Researcher: The target is the omega subunit of DNA-directed RNA polymerase from Planctomycetota: MYEELKDDALIDKVGGRFKLSTLIQKRLVALMKGAPPLVDLDTKDRIQIVLREIMEDKIYLDLGGNVRTVADRSDQPPPSLSSL

The starting design is a 74-residue minibinder: SLADHRRYRQLYRQAKKVNKQFDKALAKYLKAFHDSSPLADRRRARVDKITAKANRINRKLAVVGGRIRAAAAQ

Structure prediction before any mutation:
């Protein structure tokens, strides 16, 4: 369906196909509820928006399984690990 | 040990089967989401169920794999 889902580099970035799916699913729900997209992409396809957000490191899955965004950096500790 | 290697192979085959189930379920969910289908919640629940199964298998693989690596480091 979406070629990015077959990309081993994207899967490895997130930590596995199942974590990638969890991140996608939760972010899709958030966008549907009105969360602003974090990328400038000329499309209405929310799936493409989420994939781009992951590729550009705008969202990630924290240790508790919650979607975090770059806008949540006030909740992150100051170490450089937040940029990973 | 030979038992650990056989167990690891068995779990790996189970994980491959679950991966195929997962790929199909995810594709159905994404299509339902794209189409704004009322089935999307059911498709998401199916994906979650398969994910939990995969997590159980992957935890077992990590344990057995760790034993194999520890034995090889001696």
């Amino acid at each position: 369906m979406y070629e990015e889902l077959k990309d081993d580099a994207l899967i490895d970035k997130v930590g596995g196909r199942f974590k990638l799916s969890t991140l996608i699913q939760k972010r899709l729900v958030a966008l549907m509820k009105g969360a602003p997209p974090l990328v400038d992409l000329d499309t209405k396809d929310r799936i493409q928006i989420v994939l781009r957000e992951i590729m550009e490191d705008k969202i990630y899955l924290d240790l508790g399984g919650n979607v975090r965004t770059v806008a949540d950096r006030s909740d992150q500790p100051p170490p450089s690990l937040s940029s990973l | 040990s030979l038992a650990d290697h056989r167990r690891y192979r068995q779990l790996y085959r189970q994980a491959k089967k679950v991966n195929k189930q997962f790929d199909k379920a995810l594709a159905k969910y994404l299509k339902a989401f794209h189409d704004s289908s009322p089935l999307a919640d059911r498709r998401r629940a199916r994906v979650d169920k398969i994910t939990a199964k995969a997590n159980r298998i992957n935890r077992k693989l990590a344990v057995v794999g760790g034993r194999i690596r520890a034995a090889a480091a001696q």

How does it sit?

Modeller: Two binder helices meet a mostly helical patch. On helix 1, N19 and D23 engage target R17, the latter through a salt bridge. Binder F22 lies against target R17, F18 and S21, while L26, Y29 and L30 meet target S21, Q25 and I47, respectively. Binder F33 nestles among target L28, M32, R46 and I47. On helix 2, R44 hydrogen-bonds to target Q25, and T51 and A54 rest against target F18. All structures and outcomes here come from computational prediction, not from experiment.

Researcher: The first trial is F22H, replacing the ring against target R17, F18 and S21. What happens?

Modeller: Predicted binding is much stronger, and this becomes the template, the running best on which edits are made. Histidine keeps those neighbours and adds a hydrogen bond to target S21, although binder L26 eases away from that serine. A compact ring that can pair with the hydroxyl probably suits this spot.

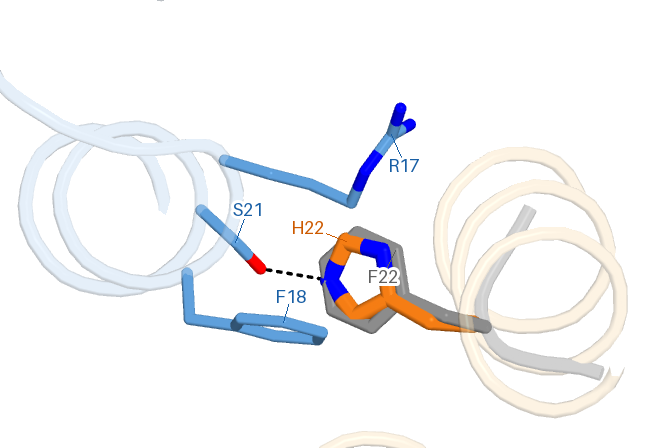
F22H beside target R17, F18 and S21, with the old side chain gray, the new one orange and target residues blue. Each close-up shows one of several predicted models, with close polar atoms joined by dashes; the text follows the consensus of the predictions, so the two can differ.

Researcher: Binder L26 now only grazes target S21. What about L26Q?

Modeller: Predicted binding is about the same, so the template keeps leucine. Glutamine contacts target S21 and hydrogen-bonds to Q25, but binder H22 loses its close fit against S21. The gains and loss may cancel.

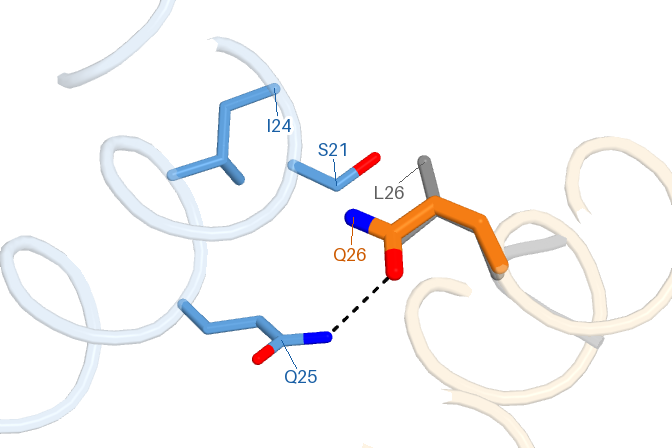
L26Q with target S21, I24 and Q25.

Researcher: On helix 1, H34 lightly brushes target Y2, D45 and I47. How does H34V fare?

Modeller: It is expected to reduce affinity sharply. The variant has no reliable modelled placement, so contacts cannot explain the result. Possibly a short, branched hydrophobic residue suits neither the helix nor the acidic target D45 nearby.

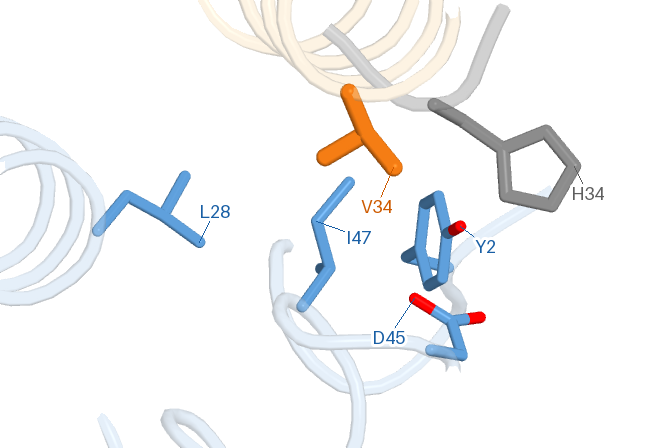
H34V with target Y2, L28, D45 and I47.

Researcher: And Y29H, where the binder's tyrosine leans on target Q25?

Modeller: That is predicted to weaken binding greatly. Histidine still touches Q25 and hydrogen-bonds to it, and binder L26 regains target S21, but binder R44 loses its hydrogen bond to Q25. The new bond may be a poor substitute for the larger ring and the arrangement it supports.

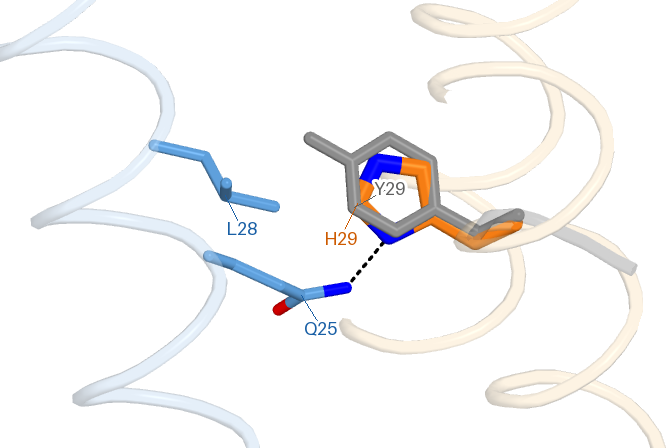
Y29H with target Q25 and L28.

Researcher: D23W changes the binder's salt-bridge partner for target R17. What follows?

Modeller: Predicted binding is far weaker. Tryptophan reaches target L5, I11 and R17, but the salt bridge goes, and binder H22 no longer sits snugly against R17 and S21. Extra hydrophobic surface apparently cannot repay those losses.

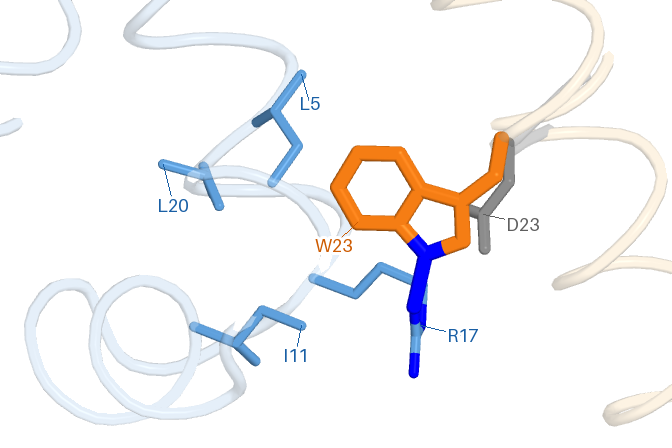
D23W with target L5, I11, R17 and L20.

Researcher: Binder N19 also lies against target R17. What does N19W do?

Modeller: It is predicted to diminish binding substantially. Tryptophan contacts target F18 instead. Binder V47 picks up target Q25, but binder H22 loses contact with R17, and binder R44 loses its hydrogen bond to Q25. Such scattered changes suggest that the bulky ring shifts the whole binder.

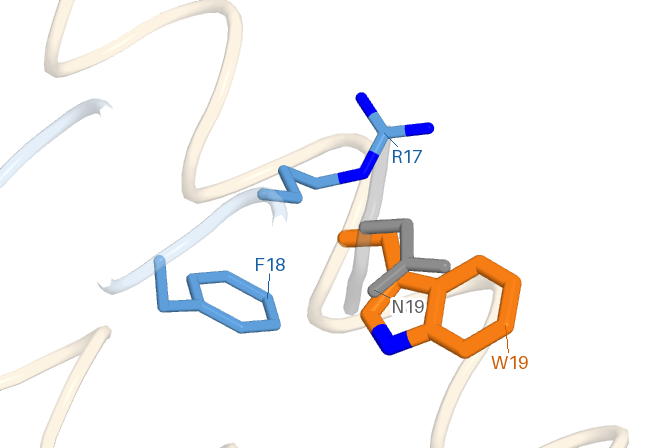
N19W with target R17 and F18.

Researcher: On helix 2, A54 rests against target F18. What about A54K?

Modeller: Predicted binding is much weaker. Lysine still touches F18, and binder L26 regains target S21, so the contacts offer no clear cause. A long, charged chain may be hard to accommodate beside that aromatic ring.

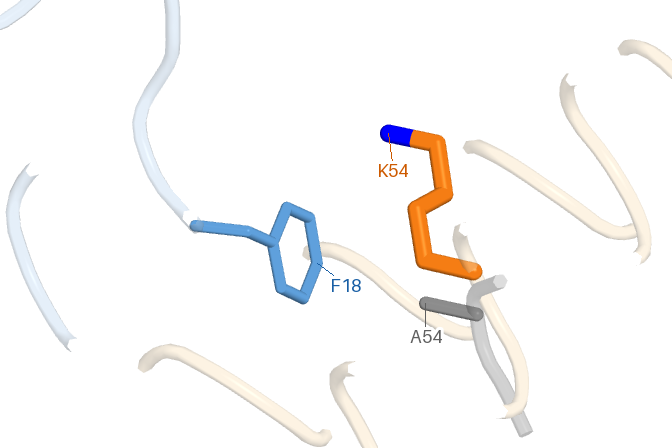
A54K with target F18.

Researcher: D48, on the same helix, just skims target Q25. How does D48Q compare?

Modeller: It is expected to enhance affinity, and the template becomes F22H/D48Q. Glutamine also only skims Q25, so no new contact accounts for the gain. Removing a negative charge or favoring the helix might contribute.

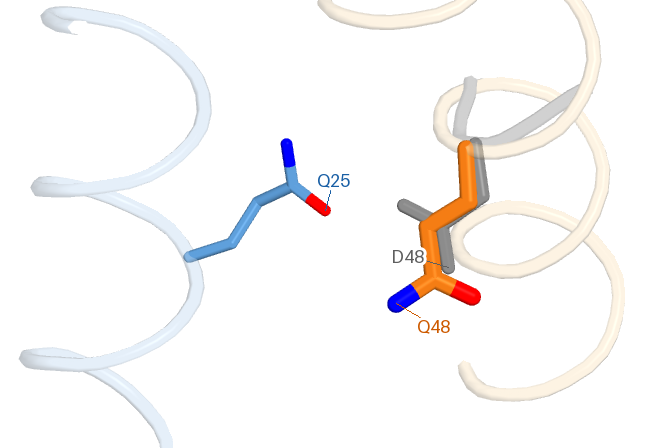
D48Q with target Q25.

Researcher: Binder H22 touches target R17, F18 and S21, hydrogen-bonding to the serine. What happens with H22Y?

Modeller: The edit is predicted to weaken binding greatly. Tyrosine keeps F18 and the bond to S21 but loses R17. Binder N19 also loses R17, T51 loses F18, and R44 loses its hydrogen bond to target Q25. Hydrogen bonding alone seems insufficient: the ring probably has to be compact too.

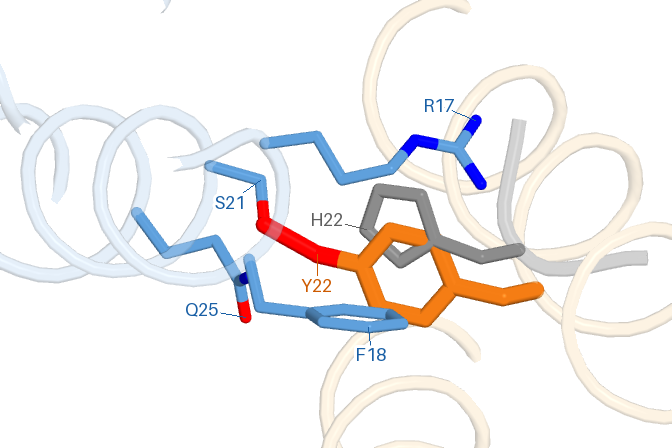
H22Y with target R17, F18, S21 and Q25.

Researcher: What does H34R do at the binder's light contact with target Y2, D45 and I47?

Modeller: Expected affinity hardly changes, and histidine stays. Arginine makes similarly faint contacts with the same residues. This edge position seems to accept a long polar chain more readily than valine.

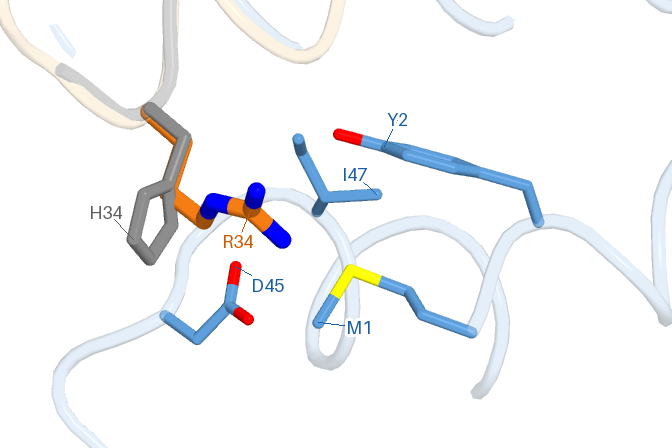
H34R with target M1, Y2, D45 and I47.

Researcher: Binder R44 lies against target Q25 and hydrogen-bonds to it. What about R44Q?

Modeller: Predicted binding is essentially unchanged, so the template retains arginine. Glutamine gives up the bond and merely brushes target Q25 and V29. The bond therefore looks dispensable, and its loss alone probably does not explain Y29H, N19W or H22Y.

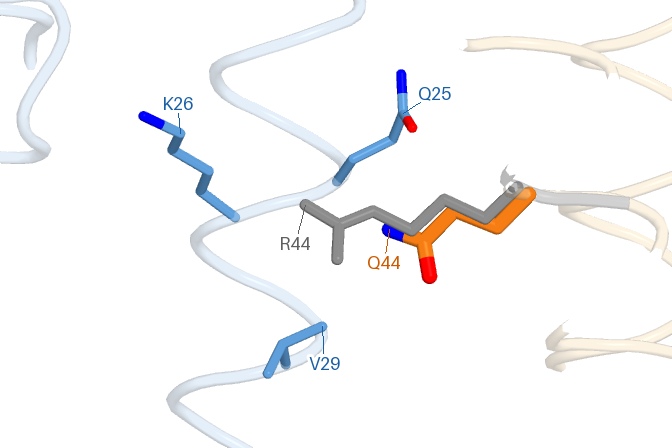
R44Q with target Q25, K26 and V29.

Researcher: F33M replaces the binder ring among target L28, M32, R46 and I47. How does it fare?

Modeller: It leaves predicted binding about level, and phenylalanine stays. Methionine keeps L28 and M32 while losing R46 and I47. A flexible hydrophobic chain covering the first pair may be enough.

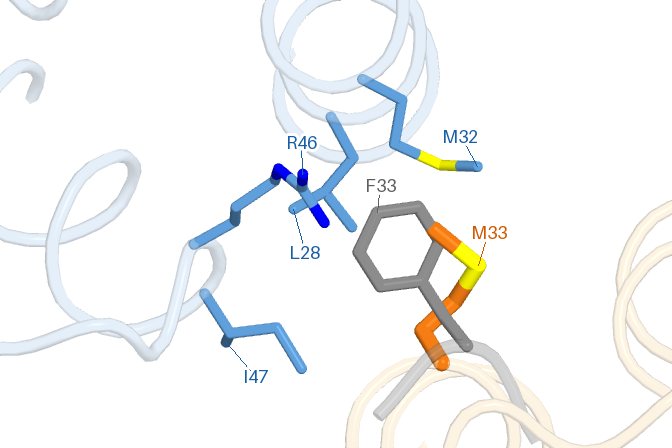
F33M with target L28, M32, R46 and I47.

Researcher: And H34K, where the binder's histidine grazes target Y2, D45 and I47?

Modeller: No real change in affinity is expected, so the template stands. Lysine forms a salt bridge with D45, but an exposed charge pair may gain little over contact with water.

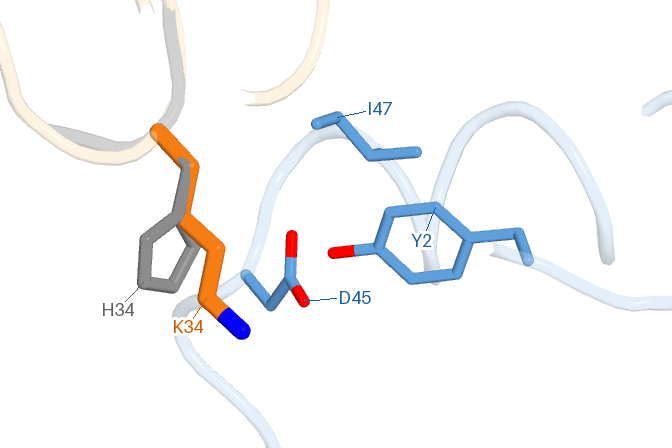
H34K with target Y2, D45 and I47.

Researcher: A54L puts leucine where the binder's methyl group meets target F18. What is the result?

Modeller: It is expected to reduce affinity by a wide margin. Leucine loses F18 and only grazes target R17. Binder N19 gains a hydrogen bond to R17, but binder H22 loses F18. Taken with lysine, this suggests that size is the problem, whether the chain is charged or not.

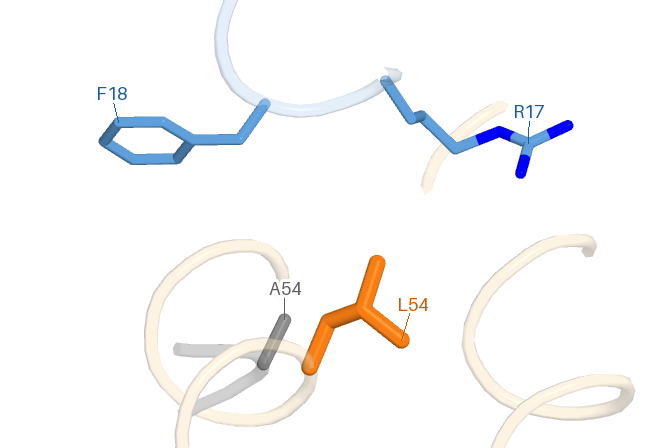
A54L with target R17 and F18.

Researcher: What about A54G, which removes that methyl group from beside target F18?

Modeller: It is predicted to boost binding and joins the template. Glycine has only marginal contact with F18, and no new interaction appears. The extra room may let the target ring settle against binder H22 and T51, consistent with both larger replacements faring poorly.

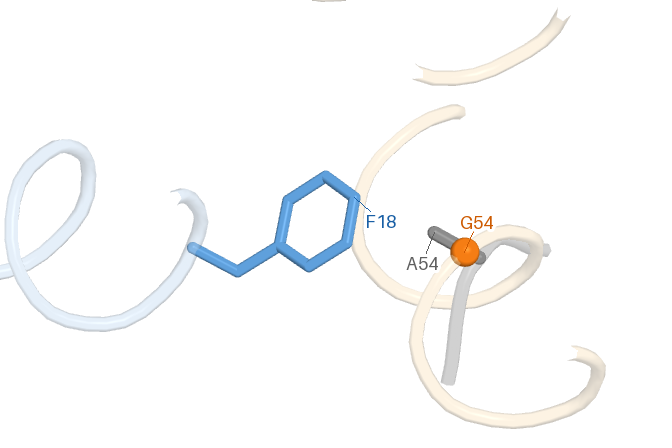
A54G with target F18.

Researcher: Binder F33 still contacts target L28, M32, R46 and I47. What does F33W do?

Modeller: Predicted binding is weaker, so phenylalanine remains. Tryptophan keeps L28, M32 and I47 but loses R46. Methionine loses R46 without a penalty, so the bulk or shape of the double ring is the likelier cause.

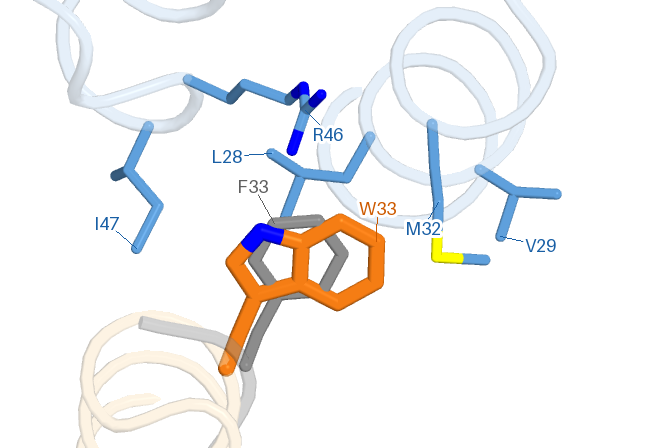
F33W with target L28, V29, M32, R46 and I47.

Researcher: Which design ranks highest overall?

Modeller: F22H/D48Q/A54G, with a confidently modelled interface and far stronger predicted binding than the start: SLADHRRYRQLYRQAKKVNKQHDKALAKYLKAFHDSSPLADRRRARVQKITAKGNRINRKLAVVGGRIRAAAAQ

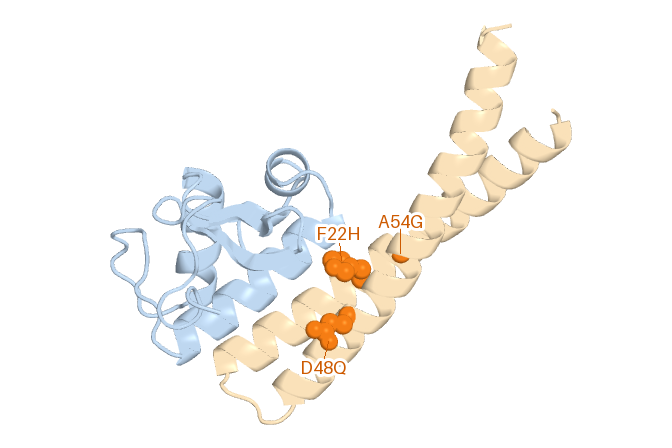
The final complex, with the target pale blue, the binder pale orange and the F22H/D48Q/A54G positions as orange spheres.

Researcher: What does this target want from a binder?

Modeller: The predictions favor a close fit around target R17, F18 and S21. On the binder, that means a compact hydrogen-bonding histidine at 22, aspartate at 23 for the salt bridge, a modest side chain such as asparagine at 19, and minimal bulk at 54, preferably glycine, with T51 alongside target F18.

Near target Q25, they favor tyrosine at binder position 29 and glutamine over aspartate at 48. The patch around target L28 and M32 suits phenylalanine or methionine at 33, while binder L30, which no trial varies, covers target I47. Binder positions 26 and 44 tolerate glutamine, and 34 accepts histidine, arginine or lysine.

The predictions argue against tryptophan at 19, 23 or 33, tyrosine at 22, histidine at 29, valine at 34, and lysine or leucine at 54. An added hydrogen bond seems to help only when the side chain also fits its surroundings.